Q: The target is RsmD, the 16S rRNA (guanine(966)-N(2))-methyltransferase, and the binder is a 92-residue minibinder.

Target sequence: MLRIIAGKYRGRKIATGKHLTARPTMGVVREAIFNILSSRKPIYNLNVLDLFCGSGSFSFEALSRGAKHAFMVDSDYYNLQLPKKTAEDLDITNNITLVCCSADRLPRPISKCDIVFIDPPYNSGLVDSTLDGLALSGWLNDDALIILEIKKDEDFKYNKNFNVVLERTYGIAKIIVFVQQCD

Starting design: GAKLYFEERDGKTFISLEVRDSSTGKVILMFEAENYEEMKKFVEEIAERDPELLEEIKKAAEKFKKEGEEKYREITEEFLELLDEAIEKVNQ

In silico complex, binder last:
């Protein structure tokens, strides 16, 4: 059972699939990410881009804590029915946009985003192409903070477009935070 | 309503769909496909989960067929065939 941890919708349910097997660290990682954000980039009135969004837990947490809008990306339209239902239940459909595409091929942006969550399936091999696509996508504000979750032993290629500013391990998960490379 | 676009990026042609809420004008759904298999998967998923959107998407594709660039006519016609099949199946 997934629930919102804090903010306006604290305790509210996040719709999940029939056979969701929650990882033991899912709530720990989500709380850790928002602790990182609270010290680095206040969420209030910011736009969020949620790549590989699944049930949308990061997006709904951000919206609960005062984010303005969440662009929720998943390549599987069946998965996107979950955040659609949660947004309807919370009466916040006007605060989300569903984006059905591969994370490495985002459509032309409607708005630029301040916070990006990237949570690909562990060891999927999708991190490198996702970061390359994101850098060229037009979706990023200059000061955007990009938050990647991977398995702690997972490797990915150095990307010249992004600088790592934080790396933390939580159980089997690793959180890596990037900012855009300035010339 | 729904609107169909084609975008050229990195030597590839993408078919893009944008659906707006008529009362607020806000974009509620975006879709992008690179090939026929992605288009087919999307249409099948819409038919199953949001069949009421099929007619709106069909209207957008028909408008593009009439008003859009000739070079995209064939792929637009393929998309319309998928939509027509899906609508027929939903109405059974």
């Amino acid at each position: 059972m997934l629930r919102i941890i804090a903010g306006k919708y604290r305790g509210r349910k996040i719709a999940t699939g029939k056979h969701l097997t929650a990882r033991p660290t899912m709530g720990v990682v989500r709380e850790a990410i928002f602790n990182i954000l609270s010290s680095r980039k206040p969420i209030y009135n910011l736009n969020v881009l949620d790549l590989f969004c699944g049930s949308g837990s990061f997006s709904f947490e951000a919206l609960s804590r005062g984010a303005k809008h969440a662009f929720m990306v998943d390549s599987d339209y069946y998965n996107l029915q979950l955040p659609k239902k949660t947004a309807e239940d919370l009466d916040i459909t006007n605060n989300i946009t569903l984006v059905c595409c591969s994370a490495d091929r985002l459509p032309r942006p409607i708005s630029k985003c301040d916070i990006v969550f990237i949570d690909p399936p562990y060891n999927s091999g999708l991190v490198d192409s996702t970061l390359d696509g994101l850098a060229l996508s037009g979706w990023l504000n200059d000061d955007a903070l990009i938050i990647l979750e991977i398995k702690k032993d997972e490797d990915f290629k150095y990307n010249k477009n992004f600088n790592v500013v934080l790396e933390r391990t939580y159980g089997i998960a690793k959180i890596i935070v990037f900012v855009q490379q300035c010339d | 309503g729904a609107k169909l676009y084609f975008e050229e990026r990195d030597g590839k042609t993408f078919i893009s769909l944008e659906v707006r809420d008529s009362s607020t004008g806000k974009v509620i759904l975006m879709f992008e496909a690179e090939n026929y298999e992605e288009m087919k998967k999307f249409v099948e998923e819409i038919a199953e989960r949001d069949p009421e959107l099929l007619e709106e998407i069909k209207k957008a594709a028909e408008k593009f067929k009439k008003e859009g660039e000739e070079k995209y006519r064939e792929i637009t016609e393929e998309f319309l065939e998928l939509l027509d099949e899906a609508i027929e199946k939903v109405n059974q």

How does this design sit on the target?

A: Every structure and binding outcome described here is computed, not measured. The binder's third strand pairs with a target strand, with backbone hydrogen bonds running from its Ile28 and Met30 to the target's Leu98 and Cys100. On one side, the binder's first helix covers target Tyr77 and Tyr78, and binder Asp50 reaches target Tyr77 and Lys84. On the other lies a target loop whose Arg105 forms salt bridges with binder Glu34 and Glu38, and whose Arg108 forms one with binder Glu7.

Q: Each trial is compared with the best design so far, the parent. What does E32V do to the starting design?

A: Predicted affinity rises sharply, and this variant becomes the parent. In the binder's third strand, Glu32 lies against target Pro107. Valine keeps that contact, adds target Cys101 and makes a backbone hydrogen bond with target Cys100. Binder Glu34 also settles against target Arg105. A plausible reading is that this spot beside the paired strands is a poor home for a long, charged side chain.

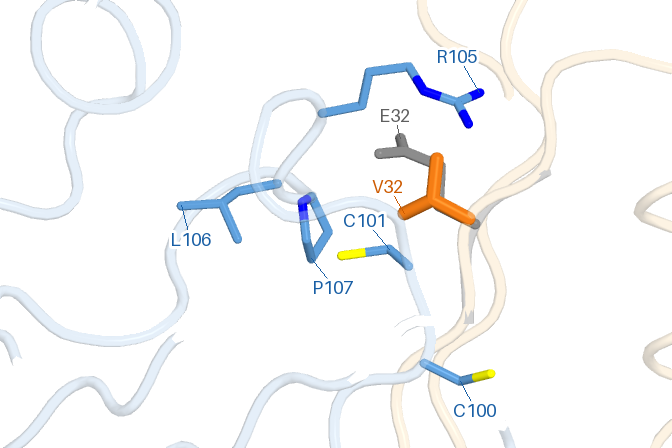
E32V near target Cys100, Cys101 and Pro107, with the old side chain gray, the new one orange and target residues blue. Throughout, dashed lines are the polar contacts of just the one model drawn; the discussion ignores those that don't recur across predictions.

Q: What about I28K+R49N?

A: The pair comes out ahead in the prediction, and both mutations are carried forward. Binder position 28 bonds to target Leu98 through its backbone, which lysine does just as isoleucine does. In the first helix, Asn49 rests on target Tyr78 and Gln81, like the arginine it replaces. Elsewhere, binder Lys26 gains a hydrogen bond to the backbone of target Asn94, while binder Glu7 loses one to that of target Arg108. These shifts offer no clear explanation, and neither mutation can be credited alone.

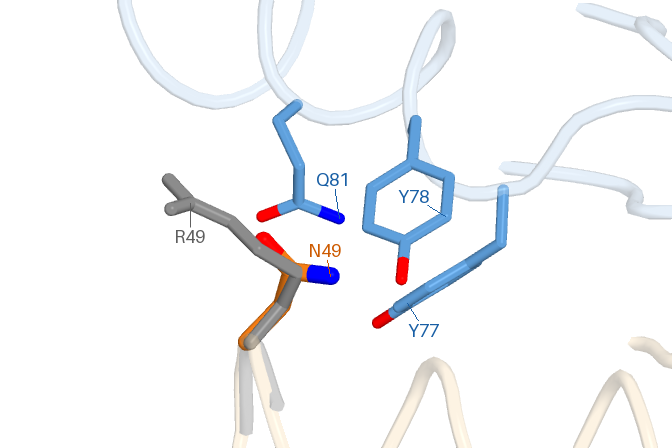
R49N beside target Tyr77, Tyr78 and Gln81.

Q: How does D50L fare?

A: It is a far poorer predicted binder, so the parent stays. Asp50, in the loop after the binder's first helix, lies against target Tyr77, hydrogen-bonds to it and forms a salt bridge with target Lys84. Leucine can make neither polar interaction, which probably accounts for the loss. Its own placement is too uncertain to describe.

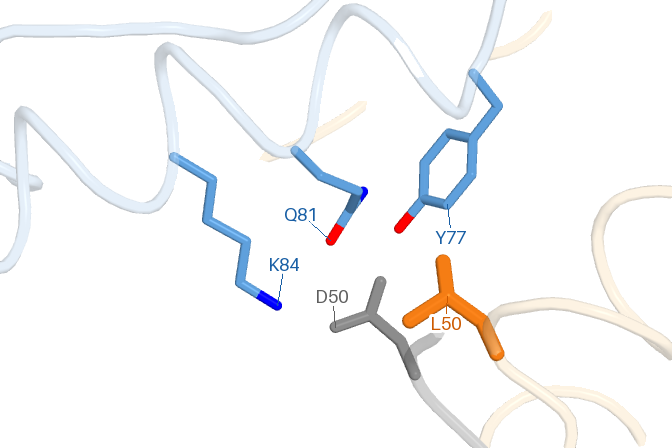
D50L with target Tyr77, Gln81 and Lys84.

Q: And R9P+N49D?

A: Together they are predicted to destabilize the complex greatly, and neither is kept. Arg9, in the binder's first strand, hydrogen-bonds to the backbone of target Leu106, whereas proline finds no lasting contact. Proline also lacks the amide hydrogen used in strand pairing, so it may disturb the binder's sheet. Binder Asp49 still meets target Tyr78 and Gln81. Suspicion therefore leans toward the proline, but this trial cannot separate it from the added negative charge.

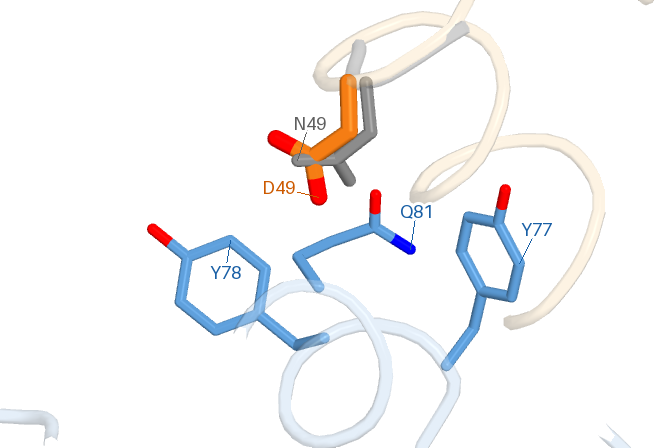
N49D next to target Tyr77, Tyr78 and Gln81.

Q: What happens with L29R?

A: Predicted affinity falls steeply. Leu29, on the binder's third strand, nestles against target Tyr77 and Leu98. Arginine leaves both and lies against target Lys84, bringing positive charges together. Binder Phe31 picks up contact with Tyr77, but binder Asp50 stops resting on that ring, and binder Met30 parts from target Thr97. Trading hydrophobic contact for repulsion is the likely cost.

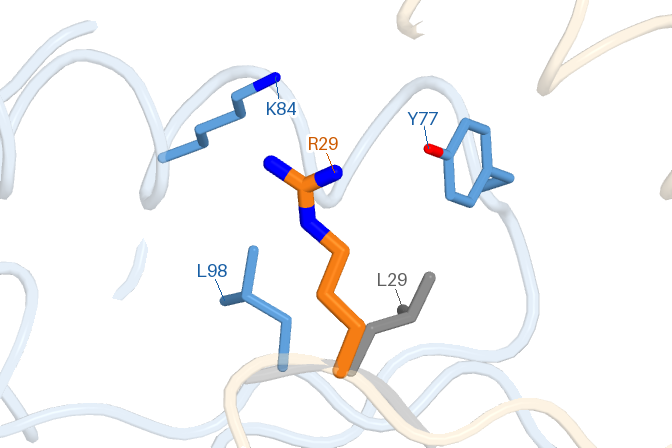
L29R among target Tyr77, Lys84 and Leu98.

Q: Where does L53F land?

A: Far behind the parent in the prediction. Leu53 belongs to the binder's second helix and only grazes target Tyr77, as does phenylalanine. The contacts don't explain the result, though the larger ring might fit badly within the binder itself.

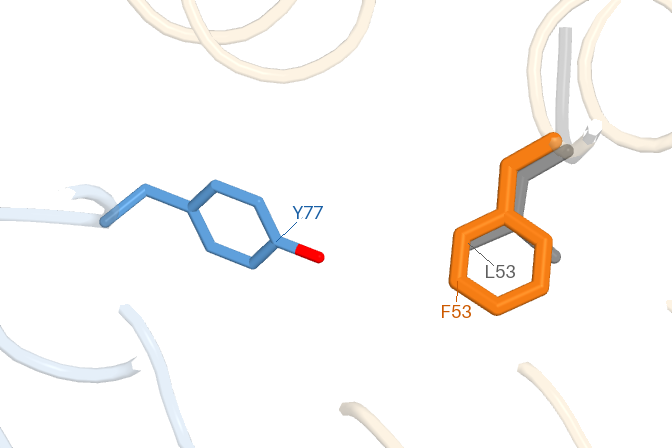
L53F and target Tyr77.

Q: What is the effect of E45F?

A: It is expected to hurt a great deal. Glu45, in the binder's first helix, lies across target Tyr77 and Tyr78, close to the like charge of target Asp76. Phenylalanine removes that charge and still touches both rings. However, binder Glu48 and Asp50 lose their packing against Tyr78 and Tyr77 respectively, and binder Glu18 loses a salt bridge to target Arg108. The bulky ring may unsettle its neighbours enough to outweigh any relief from repulsion.

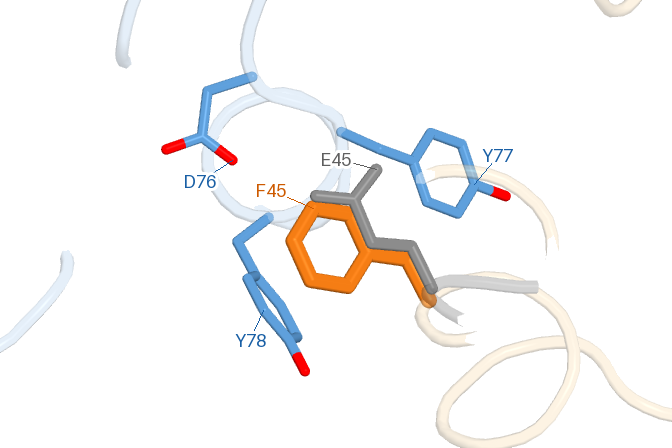
E45F alongside target Asp76, Tyr77 and Tyr78.

Q: How does V32G compare with the parent?

A: It is a better predicted binder and takes over as parent. Glycine keeps the backbone hydrogen bond with target Cys100 while giving up valine's contacts with target Cys101 and Pro107. Binder Phe14 now reaches Pro107, and binder Phe42 reaches Cys100. Some outlying contacts go, including the bond from binder Lys26 to target Asn94 and the bridge from binder Glu18 to target Arg108. Glycine is usually unfavorable in a strand, but here the missing side chain may let the surrounding rings close in.

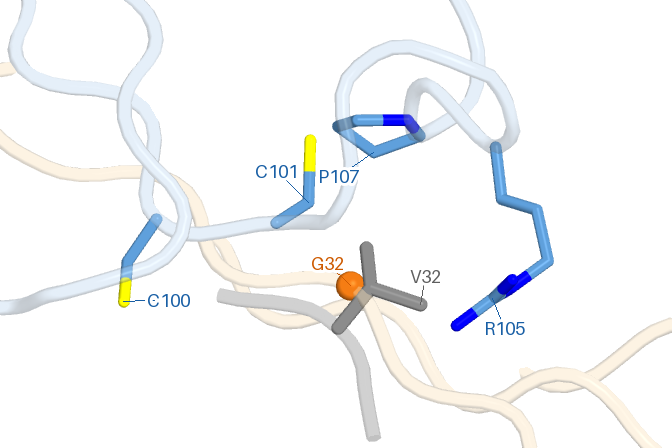
V32G with target Cys100, Cys101, Arg105 and Pro107.

Q: What does L29W do on that background?

A: It comes out behind in the prediction, so leucine stays. Tryptophan keeps the contacts with target Tyr77 and Leu98 and extends to target Leu80. Yet the binder's first helix loosens its hold: Glu45 loses a hydrogen bond to the backbone of target Tyr77, Glu48 its packing on target Tyr78, and Asn49 its contact with target Gln81. The large ring seems to gain surface at its neighbours' expense.

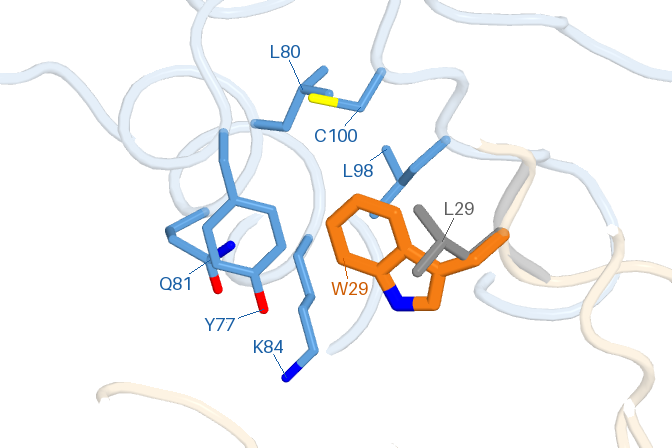
L29W amid target Tyr77, Leu80, Gln81 and Leu98.

Q: And the trial with E45Y?

A: Predicted affinity drops a long way. Tyrosine lies against target Asp76 and Tyr77, but lacks glutamate's contact with target Tyr78 and its hydrogen bond to the Tyr77 backbone. Taken with E45F, this suggests that the site suits a flexible, polar side chain better than an aromatic one, despite the acid nearby.

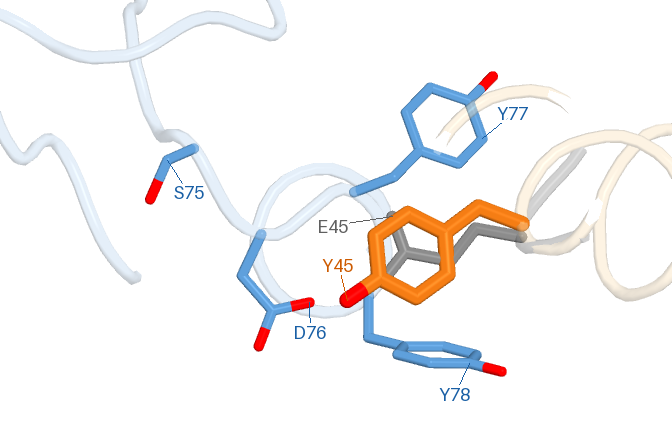
E45Y near target Ser75, Asp76, Tyr77 and Tyr78.

Q: What comes of G32E?

A: This mutation is predicted to destabilize the complex strongly. Glutamate retains the backbone bond with target Cys100 and touches target Pro107, while binder Phe14 loses its own contact with that proline. A salt bridge gained between binder Glu7 and target Arg108 does not compensate. Since the backbone bond survives, the side chain is the likely problem. The predicted order, glycine over valine over glutamate, fits a site with little room for bulk or charge.

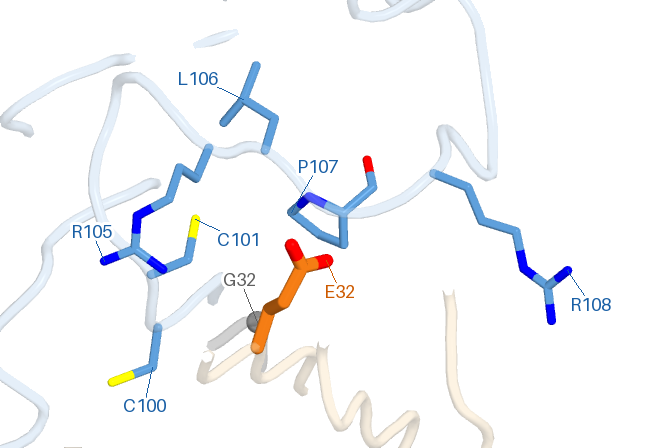
G32E beside target Cys100, Pro107 and Arg108.

Q: How about E34D?

A: Predicted affinity is essentially unchanged, and the parent keeps Glu34. This binder loop residue both leans on target Arg105 and forms a salt bridge with it. The shorter aspartate retains only the bridge, while binder Glu38 gains a hydrogen bond to target Ser102. Charge appears to matter more than length here.

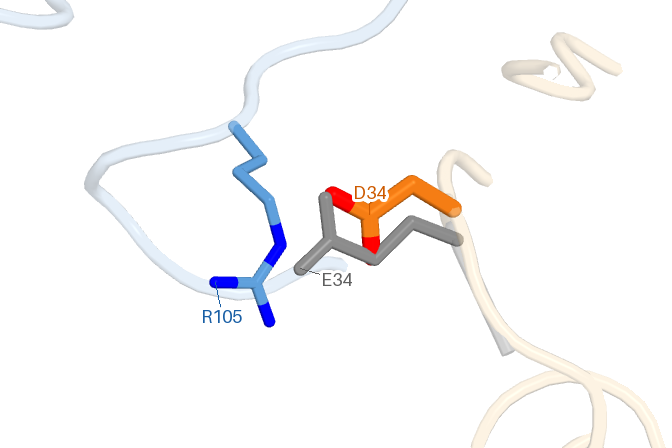
E34D and target Arg105.

Q: What does the prediction say for M30W?

A: It makes a much poorer predicted binder. From the binder's third strand, Met30 fits among target Thr97, Val99, Pro107, Ile110 and Trp139. Tryptophan preserves the strand pairing and adds a hydrogen bond to the backbone of target Arg108, but no longer meets Thr97 or Trp139. Flexible methionine probably follows this largely hydrophobic surface in a way that a rigid ring cannot.

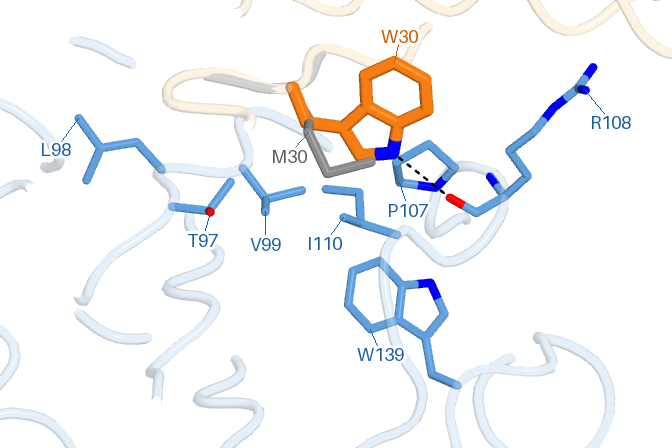
M30W among target Thr97, Val99, Pro107, Arg108, Ile110 and Trp139.

Q: And R9M?

A: It is expected to hurt, and arginine remains. Methionine's side chain cannot donate the hydrogen bond to the backbone of target Leu106, and only brushes target Arg105. Further off, binder Lys3 comes near the like charge of target Arg108, and binder Glu45 and Glu48 lose contact with target Tyr78. Both replacements for Arg9 lack the Leu106 bond, consistent with that bond being useful.

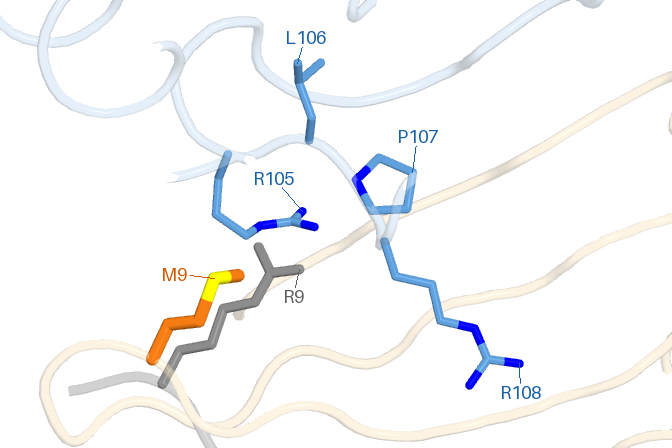
R9M with target Arg105, Leu106, Pro107 and Arg108.

Q: How does Y5N turn out?

A: About level with the parent in the prediction, so it is not adopted. Tyr5, in the binder's first strand, rests against target Arg108, whereas asparagine has no consistent partner on the target. That contact apparently contributes little.

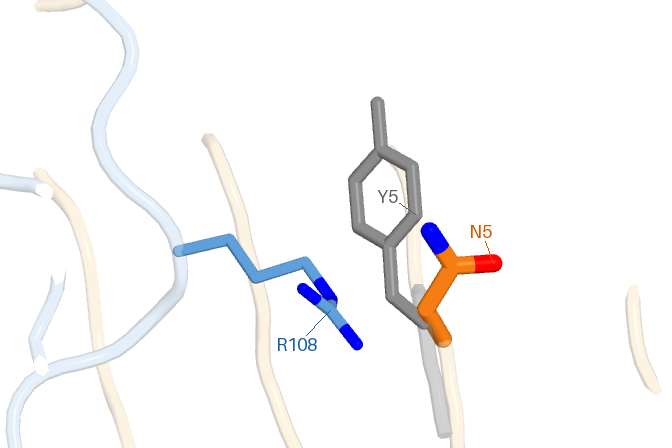
Y5N and target Arg108.

Q: Which design is best overall?

A: The one carrying I28K+E32G+R49N. It is a far better predicted binder than the start, and its interface is modelled with confidence.

Final design: GAKLYFEERDGKTFISLEVRDSSTGKVKLMFGAENYEEMKKFVEEIAENDPELLEEIKKAAEKFKKEGEEKYREITEEFLELLDEAIEKVNQ

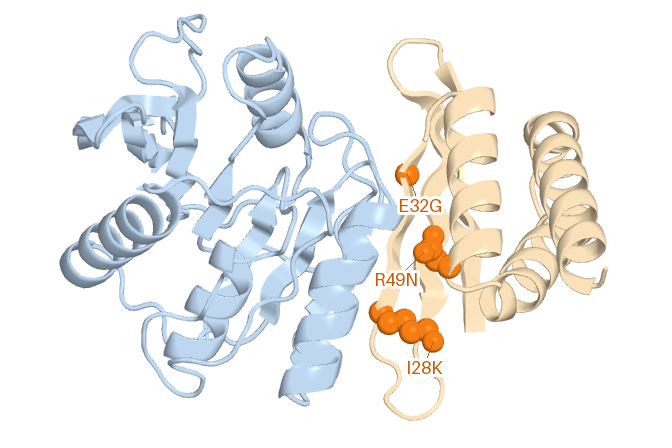
The whole final complex, with the target pale blue, the binder pale orange and side chains that differ from the start as orange spheres.

Q: What does this target want from a binder?

A: The predictions favor a strand paired with target Leu98 and Cys100 through the backbone of binder positions 28, 30 and 32. Along it, they prefer leucine at 29 against target Tyr77 and Leu98, methionine at 30 reaching toward target Trp139, and glycine at 32, which seems to leave room for binder Phe14 on target Pro107.

Around that strand, they favor polar binder residues: Asp50 for target Tyr77 and Lys84, Glu45 across the target's tyrosines, Arg9 for the backbone of target Leu106, and either acid at 34 for target Arg105. Binder position 5 looks tolerant, while Lys28 and Asn49 are supported only as a pair.

They argue against glutamate at 32, arginine at 29, leucine at 50, methionine or possibly proline at 9, and aromatic replacements at 29, 30, 45 or 53. On this modelled surface, a larger side chain can add a contact and still fit less well.